Designing a minibinder for an archaeal Metanogen output domain-containing protein

The target, the Metanogen output domain-containing protein or possibly one domain of it: MTKRLEKWISCIIEGLDEHVDEETRREILERCGRQCQSQSFIKKAQSIYRKSKNVDEFLDEFKKVYRQLRREGDNVYIIYPKCYCSFVNKIPHEKLSATYCNCSRGWAKALFEGVLGKSVEVIMEKSIVNGDDECKFRLVL

The starting binder: GAFQFFIHLVRAIIEQAKKNGSKSILFAIRLIYPFFADDEDDEDFAFLSSSDDEEASARSELLEQMKKILHN

The predicted pose of the binder on its target:
Amino acid sequence: MTKRLEKWISCIIEGLDEHVDEETRREILERCGRQCQSQSFIKKAQSIYRKSKNVDEFLDEFKKVYRQLRREGDNVYIIYPKCYCSFVNKIPHEKLSATYCNCSRGWAKALFEGVLGKSVEVIMEKSIVNGDDECKFRLVL
Amino acid sequence: GAFQFFIHLVRAIIEQAKKNGSKSILFAIRLIYPFFADDEDDEDFAFLSSSDDEEASARSELLEQMKKILHN
């Protein structure tokens, strides 16, 4: 069942990479990621935030249920060791398009913007597609 | 799951095509359209055509939107 669907998704992403400019590809995948974010997960995060005194306490509590969230000094990161989507985690990293990372950006933006009620920037600092050992995103809160 | 990600991706592409209608985006729509319109012999996509009213409605909606975009 999912084998053909995975091929469809890969074909579409390759088509975007070949025929569509980078900014437009970014917008498309960010929108997709926003739509894929779970409303119940956002509500869970919101509940934690309401019980917290400030953003720092929220982050310390939230990372207990969101293991990809990591704090390093004054910086807050989301770190994926290989793949952030069940449909792409079986694809060799040399075939994984950087365009997929914009979906993770959209997913993360929907989450933290939903909790904090303001715009949040998500910056990709490391990417498996670029030869790094992980995908690492920095949150600008 | 897989179906929802696929639907969200197709919707995002369609919305971009409505927004600027660039040749690049129309080409991406042309890549997608055959999977919705003429893929009746593919057992891997039976779930798109078969049992769930919500999934069938989503497929039909997206197919109509793509037809409008390609007709222009």

Every verdict on binding here comes from a prediction of the interface, so structures and outcomes alike are computed, not measured.

What do the binder swaps A28S in helix 2 and D39W in helix 3 do? Computed binding holds level, and the starting design remains the current lead. Ser28, like the alanine before it, only grazes the target near Leu16, and position 39 makes no lasting contact with either side chain.

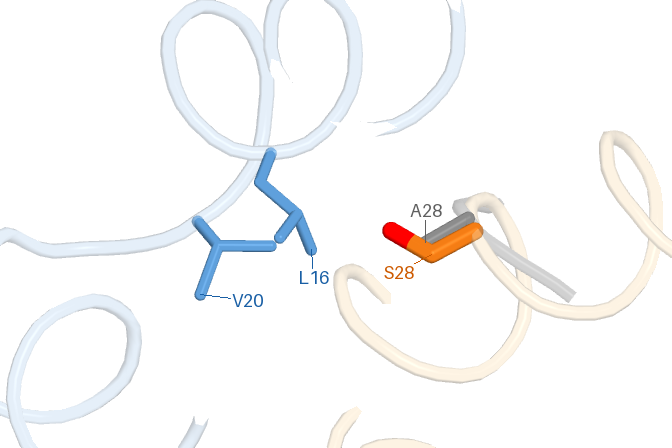
A28S beside target Leu16 and Val20, with the old side chain gray, the new one orange and target residues blue. Here and below, any dashes link polar atoms that lie close in one sampled model; the description keeps to bonds found in a majority of the models.

How do F6P and E15S, both in helix 1, fare? They are expected to hurt and are dropped. In the current lead, Phe6 lies against target Leu5, Trp8, Ile9 and Ile12, and Glu15 against target Arg31. The variant cannot be placed reliably, plausibly because proline removes a large hydrophobic ring and strains the helix.

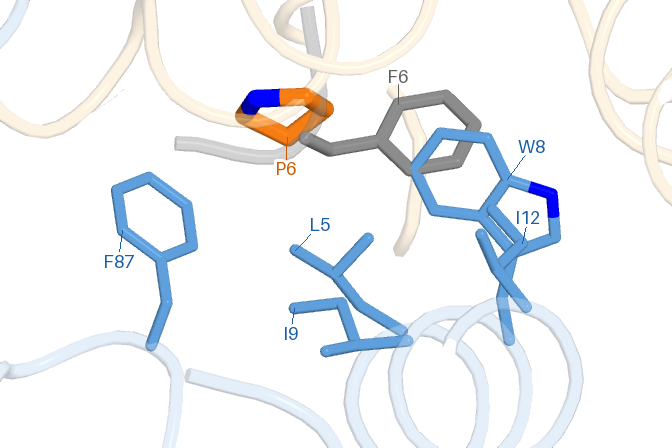
F6P with target Leu5, Trp8, Ile9 and Ile12.

What about H8N in helix 1 with F35A in helix 2? The pair is predicted to be tolerated, leaving the current lead unchanged. Asn8 loses histidine's hydrogen bond to target Gln35 but still rests on Gln35 and Cys36, while Ala35 still reaches target Trp8.

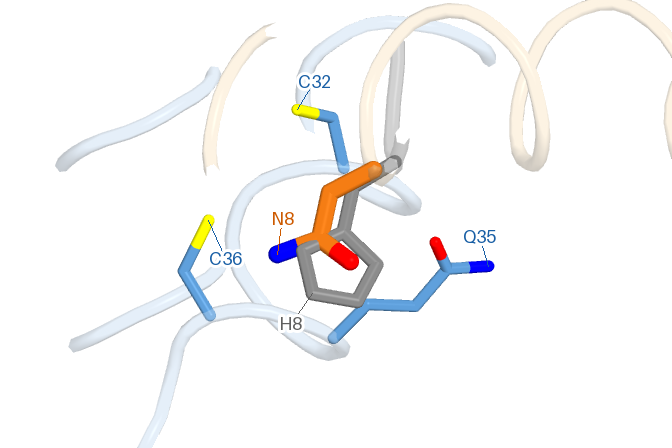
H8N with target Cys32, Gln35 and Cys36.

What follows from F5H in helix 1, with E43Y and F47Y in helix 3? Computed binding goes down, so none is kept. Phe5 sits among target Ile9, Cys32, Phe87 and Cys103, whereas the other two positions meet only target Met1. A polar histidine may suit that greasy pocket poorly, though the variant yields no dependable model to check.

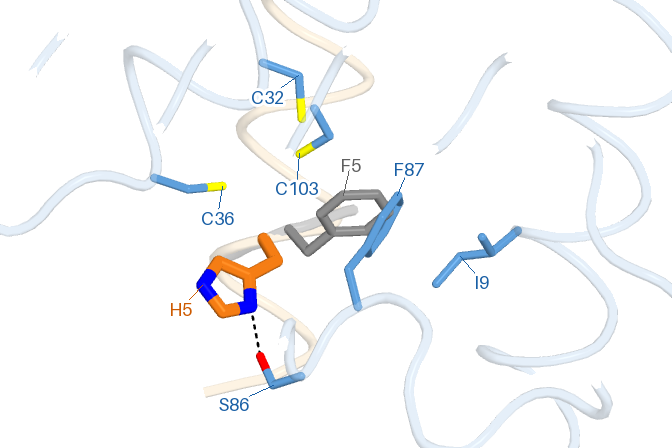
F5H with target Ile9, Cys32, Phe87 and Cys103.

How does the design respond to G1S at its N-terminus, A12S in helix 1 and A28I in helix 2? Computed binding goes up sharply, and this becomes the current lead. Ser12 keeps alanine's place against target Ile28, Arg31 and Cys32, adding hydrogen bonds to Arg31 and the backbone of Ile28. The binder's own Ile28 settles onto target Gly15 and Leu16, where alanine hardly reached, and Ser1 merely brushes target Ser86. Both the new bonds and the fuller hydrophobic fit could contribute, but the round does not separate them.

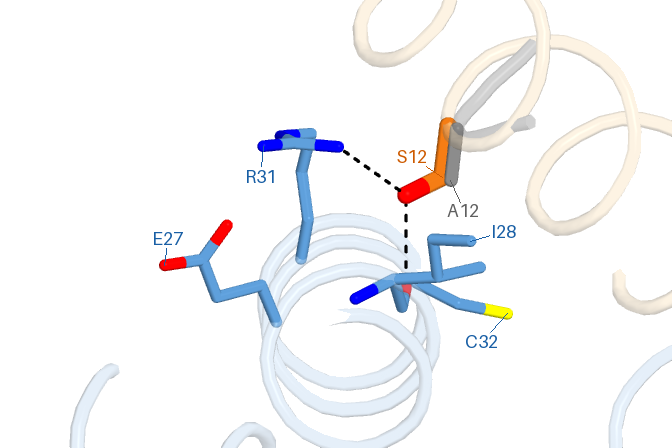
A12S with target Glu27, Ile28, Arg31 and Cys32.

What happens with F6L, H8Y and Q16P, all in helix 1? They are predicted to be severely damaging and are discarded. Leu6 meets target Trp8 but gives up Leu5, Ile9 and Ile12, and Tyr8 loses the hydrogen bond to target Gln35. Gln16 had rested on target Thr24 and Ile28 and hydrogen-bonded to Glu27 and Arg31. Proline does none of this and probably distorts the helix.

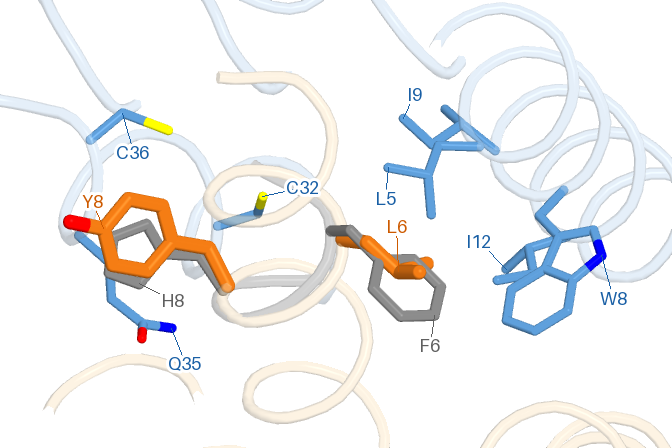
H8Y and F6L with target Leu5, Trp8, Ile9, Ile12, Gln35 and Cys36.

And Q16K in helix 1, I25V in helix 2 and D38S in a loop? This set is expected to hurt, so the current lead stands. Lys16 forms a salt bridge with target Glu27, but binder positions 16 and 12 both lose their hydrogen bonds to target Arg31. The shorter Val25 also draws back from target Val20. The salt bridge apparently cannot repay these losses.

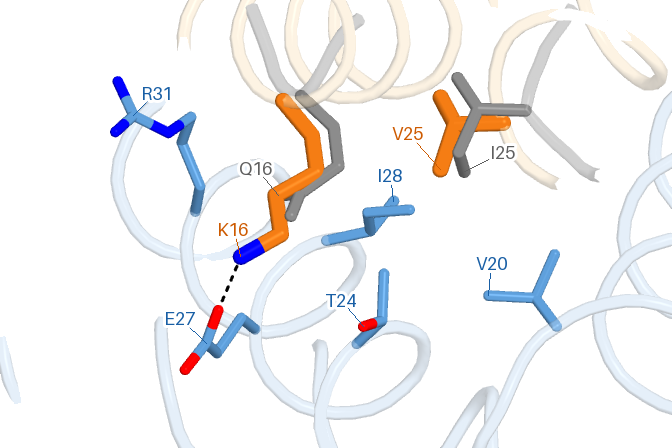
Q16K and I25V with target Val20, Thr24, Glu27, Ile28 and Arg31.

What comes of F6Y in helix 1, with E40I and L48M in helix 3? Computed binding stays about the same, and the swaps are not adopted. Tyr6 covers target Leu5, Ile9 and Ile12 as phenylalanine does, suggesting that either ring fits. Positions 40 and 48 have no consistent contact before or after.

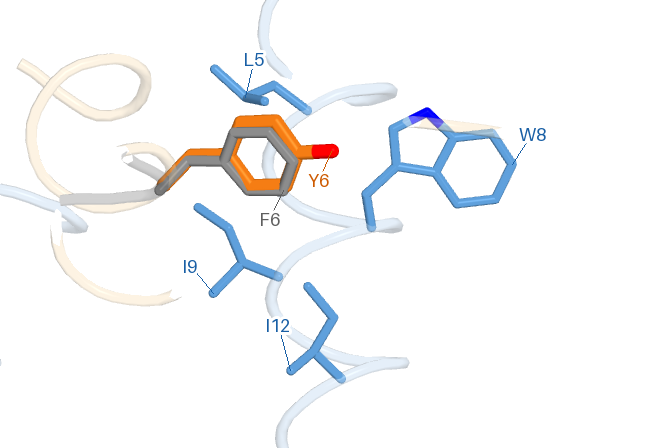
F6Y with target Leu5, Trp8, Ile9 and Ile12.

How about K19R in helix 1, F47V in helix 3 and D52S in a loop? Together they are predicted to be advantageous, and all enter the current lead. Arg19 loses lysine's salt bridge to target Glu27 and remains near the like-charged Arg31. Val47 keeps target Met1 but releases Leu5 and Trp8, while Ser52 stays off the interface. Elsewhere, binder Phe6 and Leu48 pick up target Trp8, and binder Phe5 reaches target Val88. That resettling may matter, since the swapped residues' own contacts do not explain the gain.

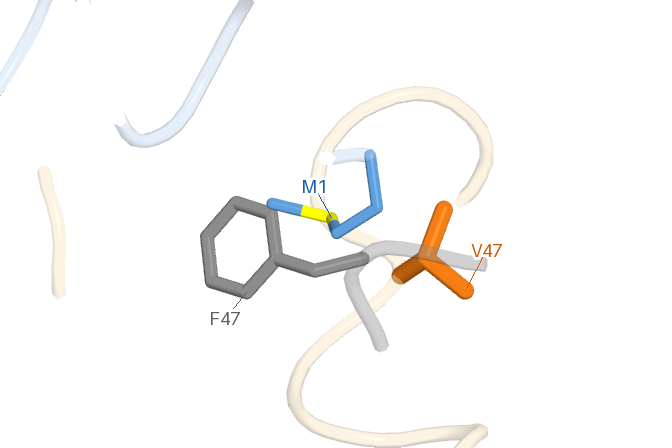
F47V with target Met1, the old binder overlaid on the new pose.

What is the effect of F6L and H8E in helix 1, plus F45V in helix 3? They are predicted to be tolerated, without displacing the current lead. Leu6 retains target Trp8 and Ile9 but loses Leu5 and Ile12. Glu8 adds hydrogen bonds to target Gln35, perhaps compensating, and Val45 skims target Trp8. Leucine at position 6 therefore need not cause a fall like the earlier one.

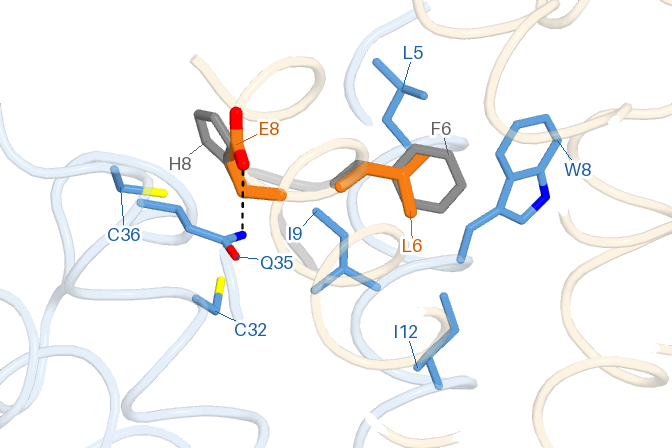
F6L and H8E with target Leu5, Trp8, Ile9, Ile12, Gln35 and Cys36.

Where do S1W at the N-terminus, R11N in helix 1 and F45D in helix 3 take the design? Computed binding goes down steeply, and they are set aside. Trp1 gains contact with target Ser86 and Phe87, Asn11 stays at the fringe of target Gln35, and position 45 has no stable partner either way. Binder Phe5 loses target Val88 and binder Leu31 loses target Cys11, but the contacts do not clearly explain so large a drop.

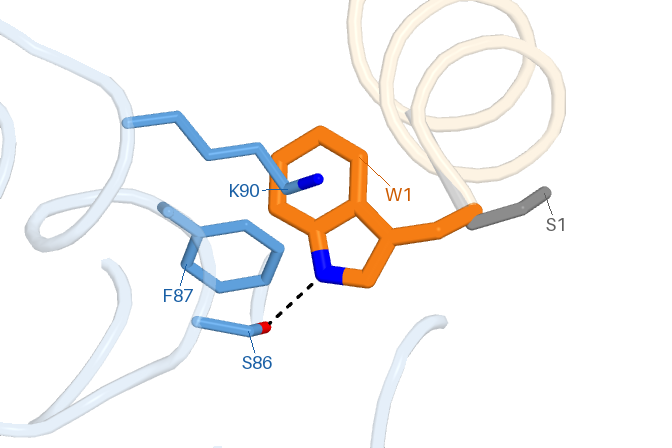
S1W with target Ser86, Phe87 and Lys90.

What do E15K and Q16E in helix 1 do alongside I32H in helix 2? They are expected to hurt badly and are left behind. No trustworthy bound arrangement emerges, so any reason rests on the old contacts. Lys15 might repel target Arg31, Glu16 might repel target Glu27, and His32 would bring a polar ring to target Ile12.

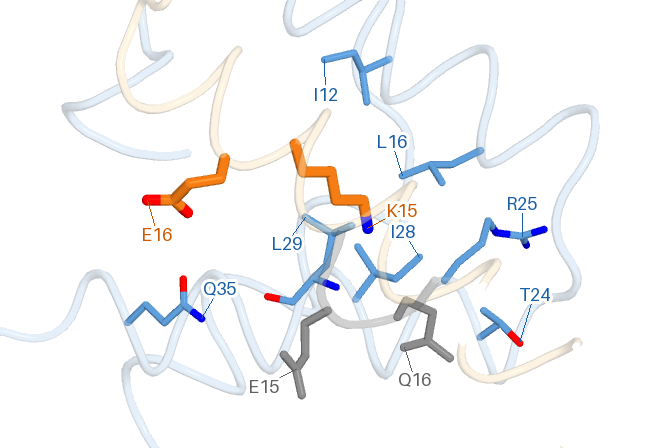
Q16E and E15K with target Thr24, Arg25, Ile28 and Gln35, the variant overlaid on the earlier design's pose.

How do S12Y and Q16M in helix 1 turn out? The pair is predicted to be highly damaging and is not kept. Tyr12 hydrogen-bonds to target Gln35 in place of Ile28 and Arg31. Met16 still lies along target Thr24 and Ile28 but cannot reproduce glutamine's bonds to Glu27 and Arg31. Dismantling this polar network is a likely cause.

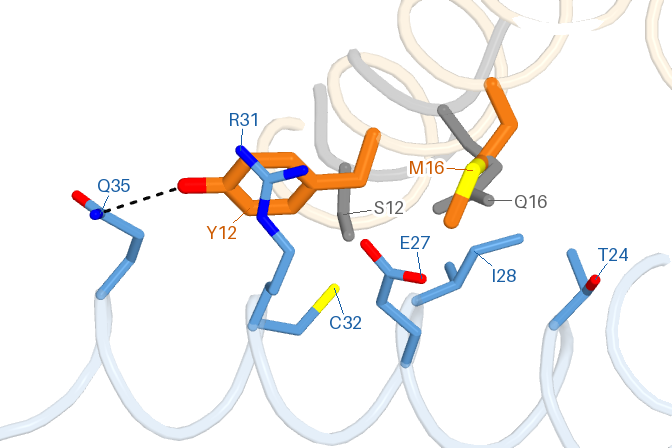
S12Y and Q16M with target Glu27, Ile28, Arg31 and Gln35.

What results from F27Y in helix 2 and D44A in helix 3? They are expected to help, and both join the current lead. Tyr27 leans on target His19 as phenylalanine did, and Ala44 lightly meets target Arg4, where aspartate had no firm contact. Nearby, binder Asp41 gains a salt bridge to target Arg4 and contact with Trp8, so the benefit may be indirect.

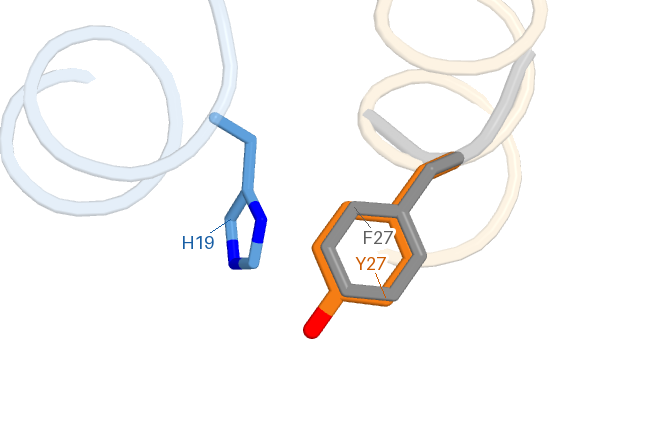
F27Y with target His19.

What about Q16R, F35A and A46S, in helices 1, 2 and 3 respectively? Computed binding goes down a long way, and the current lead stays. Arg16 bonds to target Thr24 and Glu27, but binder positions 12 and 16 again lose their hydrogen bonds to target Arg31. Ala35 keeps target Trp8 while losing Cys11 and Ile12, and Ser46 is uninvolved. The earlier tolerance of F35A points toward Arg16, although Phe35 covers more of the target now than it did then.

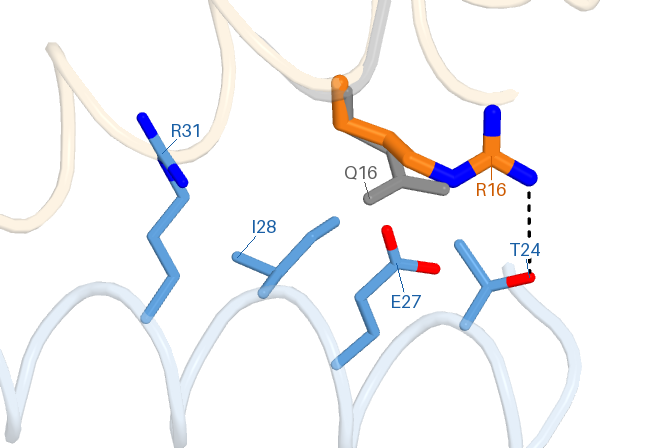
Q16R with target Thr24, Glu27, Ile28 and Arg31.

How does F3P in helix 1 fare with F45D and A46S in helix 3? The combination is predicted to be damaging and is dropped. Pro3 still touches target Leu5, and Ser46 makes no lasting contact. Asp45 leaves target Trp8 for Thr2, Arg4 and the backbone of Lys3, and binder Phe6 loses Trp8 too. Uncovering that tryptophan may be the cost.

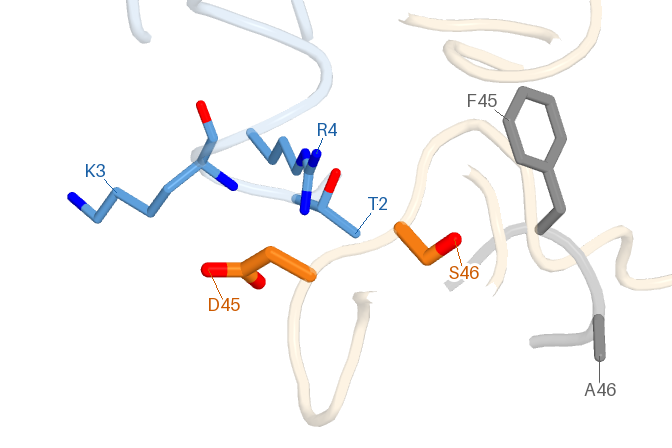
F45D and A46S with target Thr2, Lys3 and Arg4, the old binder overlaid on the new pose.

The best design overall carries G1S, A12S, K19R, F27Y, A28I, D44A, F47V and D52S. Its interface is modelled with confidence, and its computed binding is far above that of the start.

Its sequence: SAFQFFIHLVRSIIEQAKRNGSKSILYIIRLIYPFFADDEDDEAFAVLSSSSDEEASARSELLEQMKKILHN

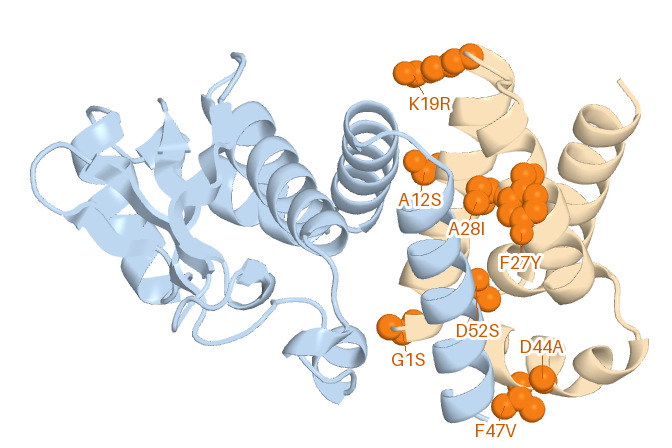
The final complex, with the target pale blue, the binder pale orange and side chains that differ from the start as orange spheres.

The predictions favor a broad hydrophobic face on the binder. Phe5 fills the pocket at target Ile9, Cys32 and Cys103, while Phe6, Leu9, Ile32 and Phe35 cover the surface around target Trp8 and Ile12. Position 6 also accepts tyrosine and, in one setting, leucine. Binder Ile28 extends this face to target Gly15, Leu16 and Val20. At the edges, an aromatic at position 27 meets target His19, and binder Asp41 pairs with target Arg4.

They also favor a neutral polar pair, a small Ser12 with Gln16, hydrogen-bonding around target Glu27, Ile28 and Arg31. Every round that replaces Gln16 lowers computed binding, even when a salt bridge forms, whereas position 8 accepts asparagine or glutamate. The choices to avoid, each seen only alongside other swaps, are proline in helix 1, histidine at hydrophobic positions 5 and 32, a bulky residue at 12, a charge at 16 and aspartate at 45.